How does an antibody grip a stretch of beta sheet where acidic and basic side chains lie mixed among small nonpolar patches? This site on the serine-protein kinase RsbW, from Enterobacteriaceae, poses that problem, because covering the patches also takes water away from the charges beside them. The structures and binding effects described here are computed predictions, not measurements.

Target sequence: MSAVLTLPARLDALGPLADALAQFMAPLPVDDGWRFAFDLAVCEAAANVIRHALEETPARHFTVEFHRDDASAWVKLADDGNAIPDDRLDAARDRAQDDDAALMSEGGRGLMLIYACVDEVDYRAGQINSLTLRKRFTGDVVT

Starting antibody Fv: VH: QVQLVQSGAEVKKPGASVKVSCKASGYTFTNSYIHWVRQAPGQGLEWMGYIDILKGVTKYNEKFKGKATMTSDTSASTAYMELSSLRSDDTAVYYCARVPYFFFELDYWGQGTTVTVSS VL: DIVMTQSPSTLSASVGDRVTITCKASQSIFLNLAWYQQKPGKAPKLLISDAHVLQSGVPSRFSGSGSGTEFTLTISSLQPDDFATYFCQQYDTDDWTFGQGTKLEIK

Here is the predicted structure of the unmutated complex.
Amino acid sequence: MSAVLTLPARLDALGPLADALAQFMAPLPVDDGWRFAFDLAVCEAAANVIRHALEETPARHFTVEFHRDDASAWVKLADDGNAIPDDRLDAARDRAQDDDAALMSEGGRGLMLIYACVDEVDYRAGQINSLTLRKRFTGDVVT
Amino acid sequence: QVQLVQSGAEVKKPGASVKVSCKASGYTFTNSYIHWVRQAPGQGLEWMGYIDILKGVTKYNEKFKGKATMTSDTSASTAYMELSSLRSDDTAVYYCARVPYFFFELDYWGQGTTVTVSS
Amino acid sequence: DIVMTQSPSTLSASVGDRVTITCKASQSIFLNLAWYQQKPGKAPKLLISDAHVLQSGVPSRFSGSGSGTEFTLTISSLQPDDFATYFCQQYDTDDWTFGQGTKLEIK
């Protein structure tokens, strides 16, 4: 059963988001490493929406949907703000592969972290932007 | 309960114009898009475009640019689509349908408006 | 434009049958696909969003699967109310397209 969360564009909304995400992840057939990686990716995605898409404007909102099937979980974030440029997405995806780059948030490298922590990232820009993060319950997790 | 109610059937001659209305109720009209979809007799569904009710921004399928004009009146919770320079191949059922803000699916549809263009 | 191709175009089946309808996209659309049901003289009705997510009030015998370029709609045990035309629709881009439809008829 899917759940939808509407959050203001304030960084303190990450607390309620993390709480909802923890509740969503609790029954999943996964280990703590999986939960840590997914939580990190989803929270980083939400911070990107708050800071960049919506420019920390508390009167503006975004939504977070939580979904699963028997094989995977996914989270969909939607906003009506500034889009992520395609070249930034491509660069982040490329750096996340076979890169010694630190997982620290130096230089605003949050997008690379998202790609490193989940199995699929999909982004569509438009009047409403949508970012979807999908992680399979089985498969190669961080080694 | 979300409802979209469209204006009644129209019979027009070639060259005329028609304006179809779509009155929304049961939700906050400005928290949505209204899309228009046509279905020619015996044919499938064809997306025509949308209007963002909050921002007033439109996007048209390239095929219908210059043919269709989509507008809204937020005080009346009503979206409109006007078809100009009607031809016989504009004969179809025209649907309005809602997409809630932040979503992408046509979740509620109007009953359809039949427009018949005959000589 | 992203072309959505459904198969079969027409399907004859009996009450109680398991039915599968496929939809193929000309390029990857990830999970950005919806399924609609349309009965004669009626507006379409949304059944499934994001390829997998069953809409409220839709019977659990309906399910969707797939990602990327190939998607299926399955009806596990066909009921009399399920005889209709089914359409897939992509929303991966702002230029939305429908499949041509699959008519499900009583055998």

Binder residues are marked HC (heavy chain) or LC (light chain), and unmarked residues belong to the target. Numbering is sequential along each chain.

## HC position 104

How does HC F104S, in CDR-H3, compare with the starting design?

It scores far below the start, which remains the current lead. The phenylalanine rests against target K76, R124, I128 and S130, where a ring can cover both the isoleucine and the hydrocarbon stems of the basic residues. Serine is probably too small and polar for this, although the design has no reliable modelled placement to confirm it.

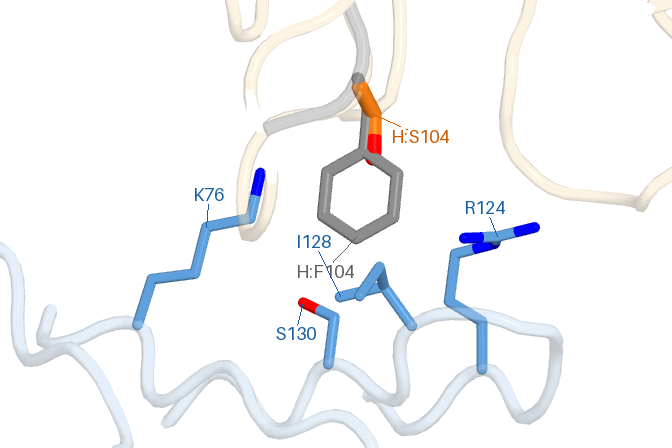
HC F104S is overlaid on the starting pose, with the old side chain gray, the new one orange, and target K76, R124, I128 and S130 blue. These views use one predicted model apiece and draw its polar contacts as dashes; only those that persist from model to model count as bonds in the text.

## LC position 96

What happens when LC W96Y exchanges one aromatic residue for another in CDR-L3?

The design scores far above the start and becomes the current lead. Tryptophan makes no consistent contact with the target, while tyrosine just grazes R124. Nearby, the backbone of LC T93 gains a hydrogen bond to R124. The smaller ring may therefore help mostly indirectly, by letting the loop settle around the arginine.

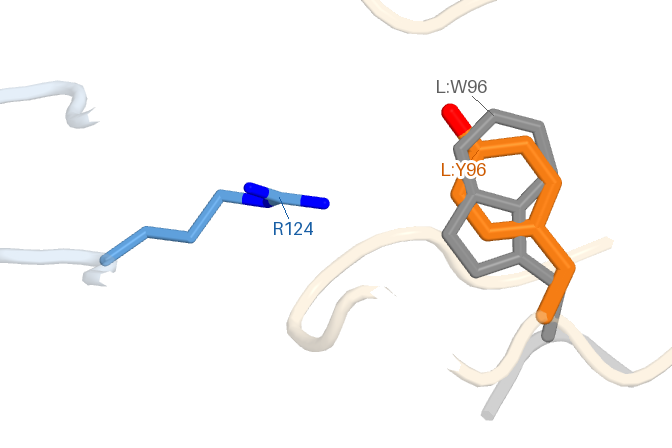
LC W96Y is shown beside target R124.

## Methionine at HC 104

How does a flexible nonpolar side chain fare in HC F104M?

This design scores below the current lead. Methionine keeps the ring's contacts with target R124, I128 and S130 but loses K76. It seems to supply some of the nonpolar bulk without the breadth of phenylalanine, which stays.

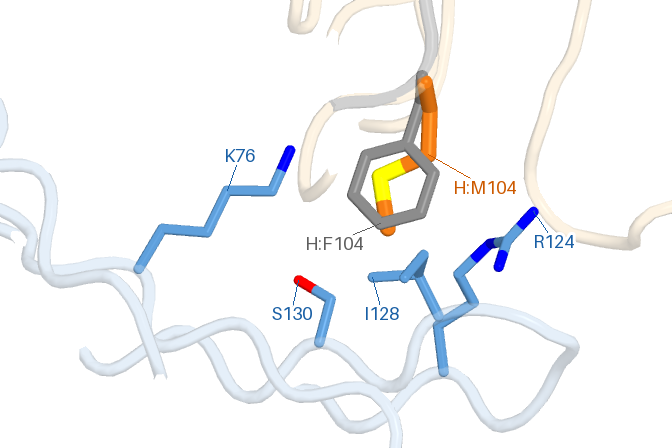
HC F104M is shown among target K76, R124, I128 and S130.

## Proline at LC 96

Where does LC Y96P place the design?

It scores below the current lead, so tyrosine is kept. The light touch on target R124 disappears, and proline finds no lasting contact of its own. Proline also restricts the backbone, which may make CDR-L3 a poorer fit beside the arginine.

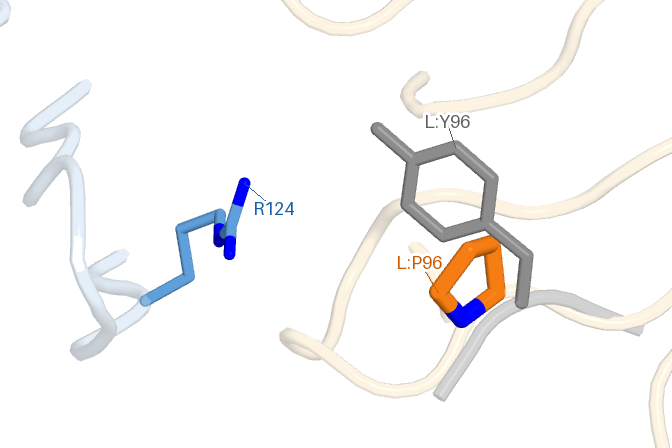
LC Y96P is shown with target R124.

## LC position 30

What does LC F30L do in CDR-L1?

The result scores far below the current lead and is set aside. Phenylalanine lies across target E120, D122 and T132, whereas the leucine design cannot be placed on the target with confidence. Nonpolar character alone appears insufficient here, perhaps because a flat ring fits these strands better than a branched chain.

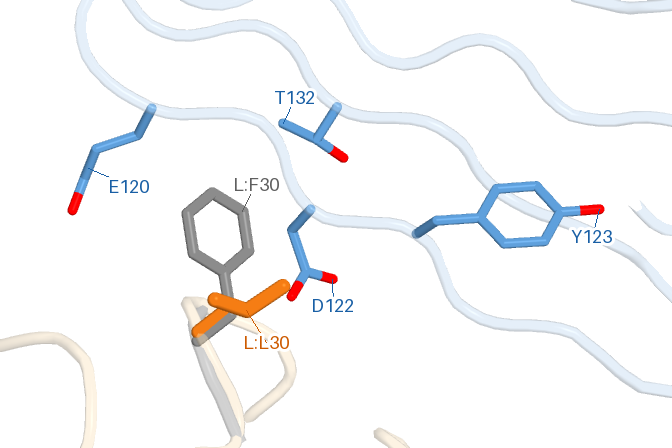
LC F30L is overlaid on the earlier pose near target E120, D122, Y123 and T132.

## HC 102 and LC 30

How do HC F102T and LC F30Y fare together?

The pair scores far below the current lead, and neither edit is kept. In the lead, HC F102 spans target T63, A78, D79, D80 and I128, while LC F30 covers E120, D122 and T132. The edited design yields no dependable pose. Threonine may leave too much surface uncovered, or the tyrosine hydroxyl may sit poorly by the acids, but the two effects cannot be separated.

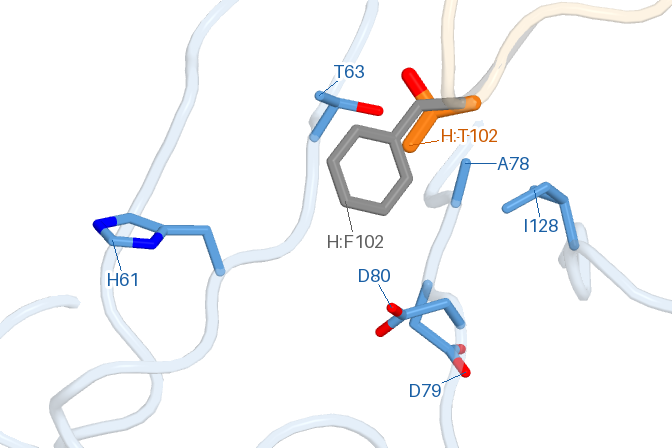
HC F102T is overlaid on the earlier pose with target H61, T63, A78, D79, D80 and I128.

## Valine at HC 104

What comes of a compact, branched side chain in HC F104V?

Valine scores far below the current lead and is dropped. It only brushes target K76 and R124, and the ring's contacts with I128 and S130 are gone. Together with serine and methionine, this suggests that the position needs reach as well as nonpolar surface.

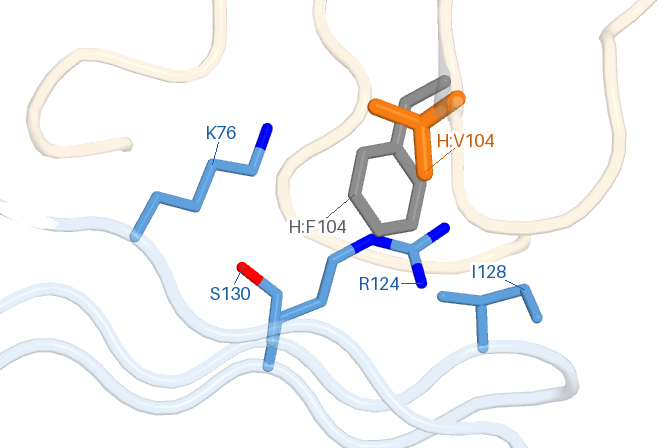
HC F104V is shown with target K76, R124, I128 and S130.

## LC 94 and LC 96

What follows when LC D94W is combined with LC Y96E?

This design scores far below the current lead, which keeps both residues. LC D94 forms a salt bridge with target R124, rests against G126 and hydrogen bonds to the backbone of Q127, while LC Y96 grazes R124. No trustworthy pose emerges after the edits. An acid at LC 96 apparently does not make up for what is removed, though either edit could be responsible.

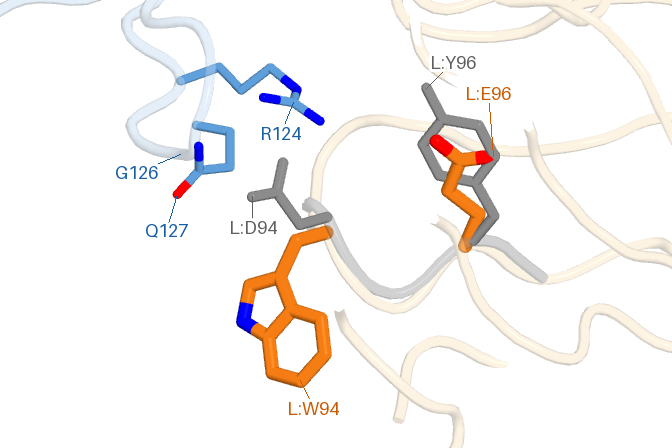
LC D94W and LC Y96E are overlaid on the earlier pose beside target R124, G126 and Q127.

## Leucine at LC 94

How does the single edit LC D94L compare?

It scores far below the current lead, so aspartate stays. Leucine has a similar branched shape, but its side chain can neither pair with the charge of target R124 nor hydrogen bond to the Q127 backbone. Its actual contacts are uncertain because the complex is not confidently modelled. Still, the result points to the aspartate's polar interactions as important.

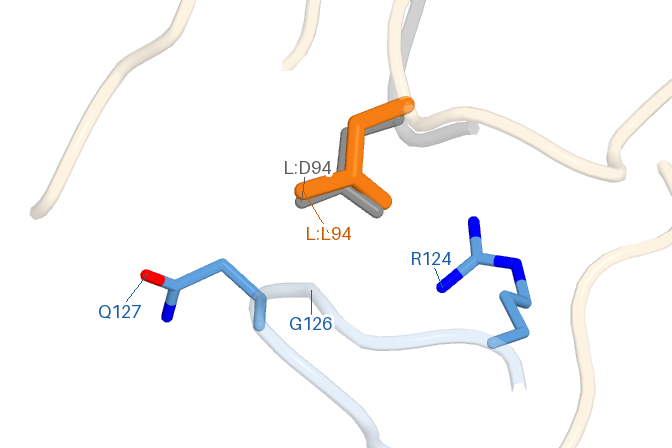
LC D94L is overlaid on the earlier pose near target R124, G126 and Q127.

## HC position 103

What is the effect of a smaller, more polar ring in HC F103H?

The design scores far below the current lead and is not carried forward. Phenylalanine sits against target V4 and E65, but histidine loses V4 and only skims E65. LC D94 also loses its packing against G126. Covering the nonpolar valine probably matters, and the change on the other chain suggests a small shift in the whole fit.

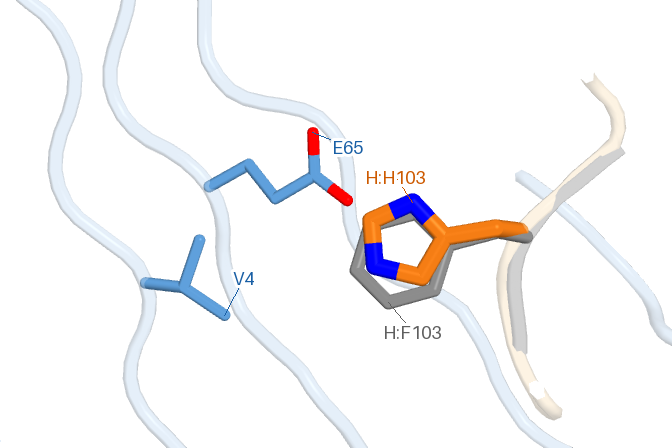
HC F103H is shown next to target V4 and E65.

## LC 52 and LC 92

Where do two serines, LC H52S and LC D92S, leave the design?

It scores above the current lead and takes its place, with both edits carried forward. In CDR-L2, histidine's packing against target W74 dwindles to a faint contact from serine. In CDR-L3, an aspartate close to the like charge of target D122 gives way to a neutral serine that just reaches R124. Relief of that repulsion is a plausible explanation, but neither edit is tested alone.

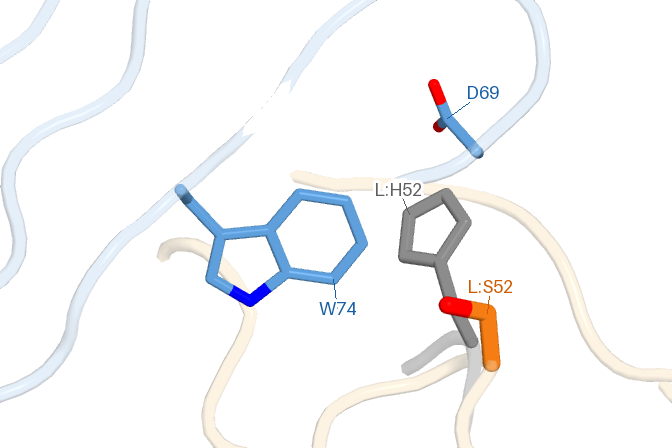
LC H52S is shown with target D69 and W74.

## HC position 33

What changes when HC Y33F removes a hydroxyl from CDR-H1?

Scoring above the current lead, this design replaces it. Either ring lies against target Q127 and I128, so the contacts that differ are elsewhere: HC Y50 and HC D52 gain packing against Q127, while HC Y101 loses a hydrogen bond to D80. A closer fit around Q127 may outweigh the lost bond.

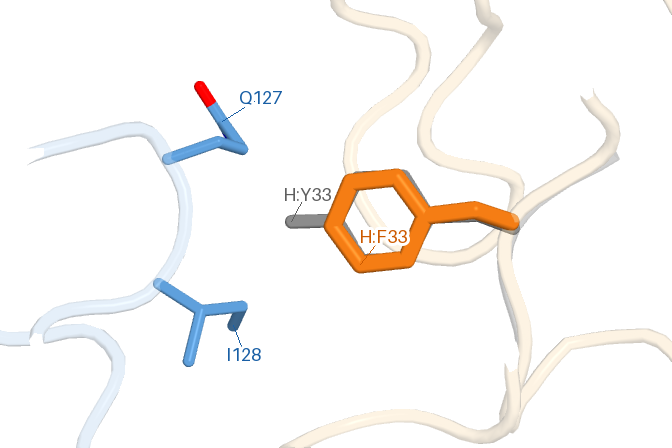
HC Y33F is shown against target Q127 and I128.

## LC 30 and LC 52

How does the design respond to LC F30T with LC S52D?

It scores far below the current lead, and both edits are discarded. The lead has a ring over target E120, D122 and T132 and a serine grazing W74, but the new design has no well-defined placement. Losing the ring is a likely cause, given LC F30L, although the added negative charge could contribute.

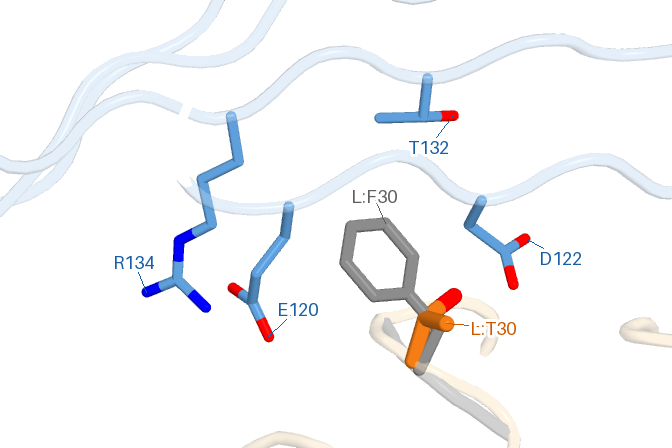
LC F30T is overlaid on the earlier pose with target E120, D122, T132 and R134.

## HC position 101

What does a positive charge do in HC Y101R?

The design scores about level with the current lead, which keeps its tyrosine. That ring leans on target D80 and I128, while arginine retains I128 and forms a salt bridge with D80. The cost of taking water from the charges and ordering a flexible side chain may cancel the attraction.

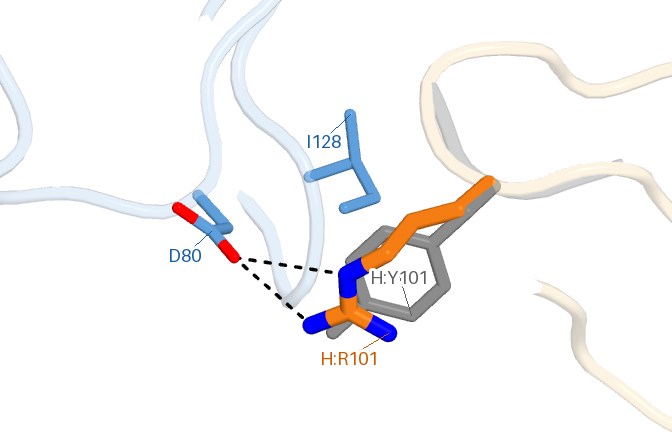
HC Y101R is shown beside target D80 and I128.

## What the predictions favor

The best design overall carries HC Y33F, LC H52S, LC D92S and LC W96Y. It scores far above the start and has a confidently predicted interface.

Final sequence: VH: QVQLVQSGAEVKKPGASVKVSCKASGYTFTNSFIHWVRQAPGQGLEWMGYIDILKGVTKYNEKFKGKATMTSDTSASTAYMELSSLRSDDTAVYYCARVPYFFFELDYWGQGTTVTVSS VL: DIVMTQSPSTLSASVGDRVTITCKASQSIFLNLAWYQQKPGKAPKLLISDASVLQSGVPSRFSGSGSGTEFTLTISSLQPDDFATYFCQQYSTDDYTFGQGTKLEIK

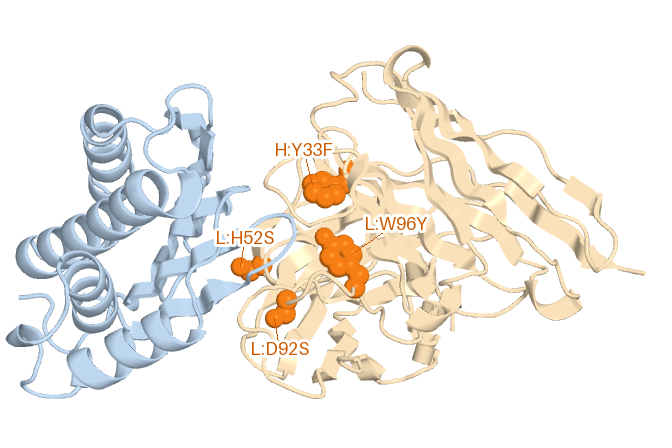
The final complex is shown with the target pale blue, the binder pale orange, and side chains that differ from the start as orange spheres.

The predictions favor broad nonpolar rings over the target's strands: HC F104 across K76, R124 and S130 and onto loop residue I128, HC F103 on V4 and E65, and LC F30 over E120, D122 and T132. HC F102 also covers a wide patch, though it is never changed alone.

Around target R124, they favor aspartate at LC 94 for the salt bridge, tyrosine at LC 96, and hydrogen bonds from the CDR-L3 backbone. Beside Q127 and I128, phenylalanine is preferred to tyrosine at HC 33. Serines at LC 52 and LC 92 are favored as a pair, and HC 101 accepts tyrosine or arginine.

For predicted binding, avoid replacing the central rings with smaller or more polar side chains, removing the acid at LC 94 and, more tentatively, placing an acid close to target D122.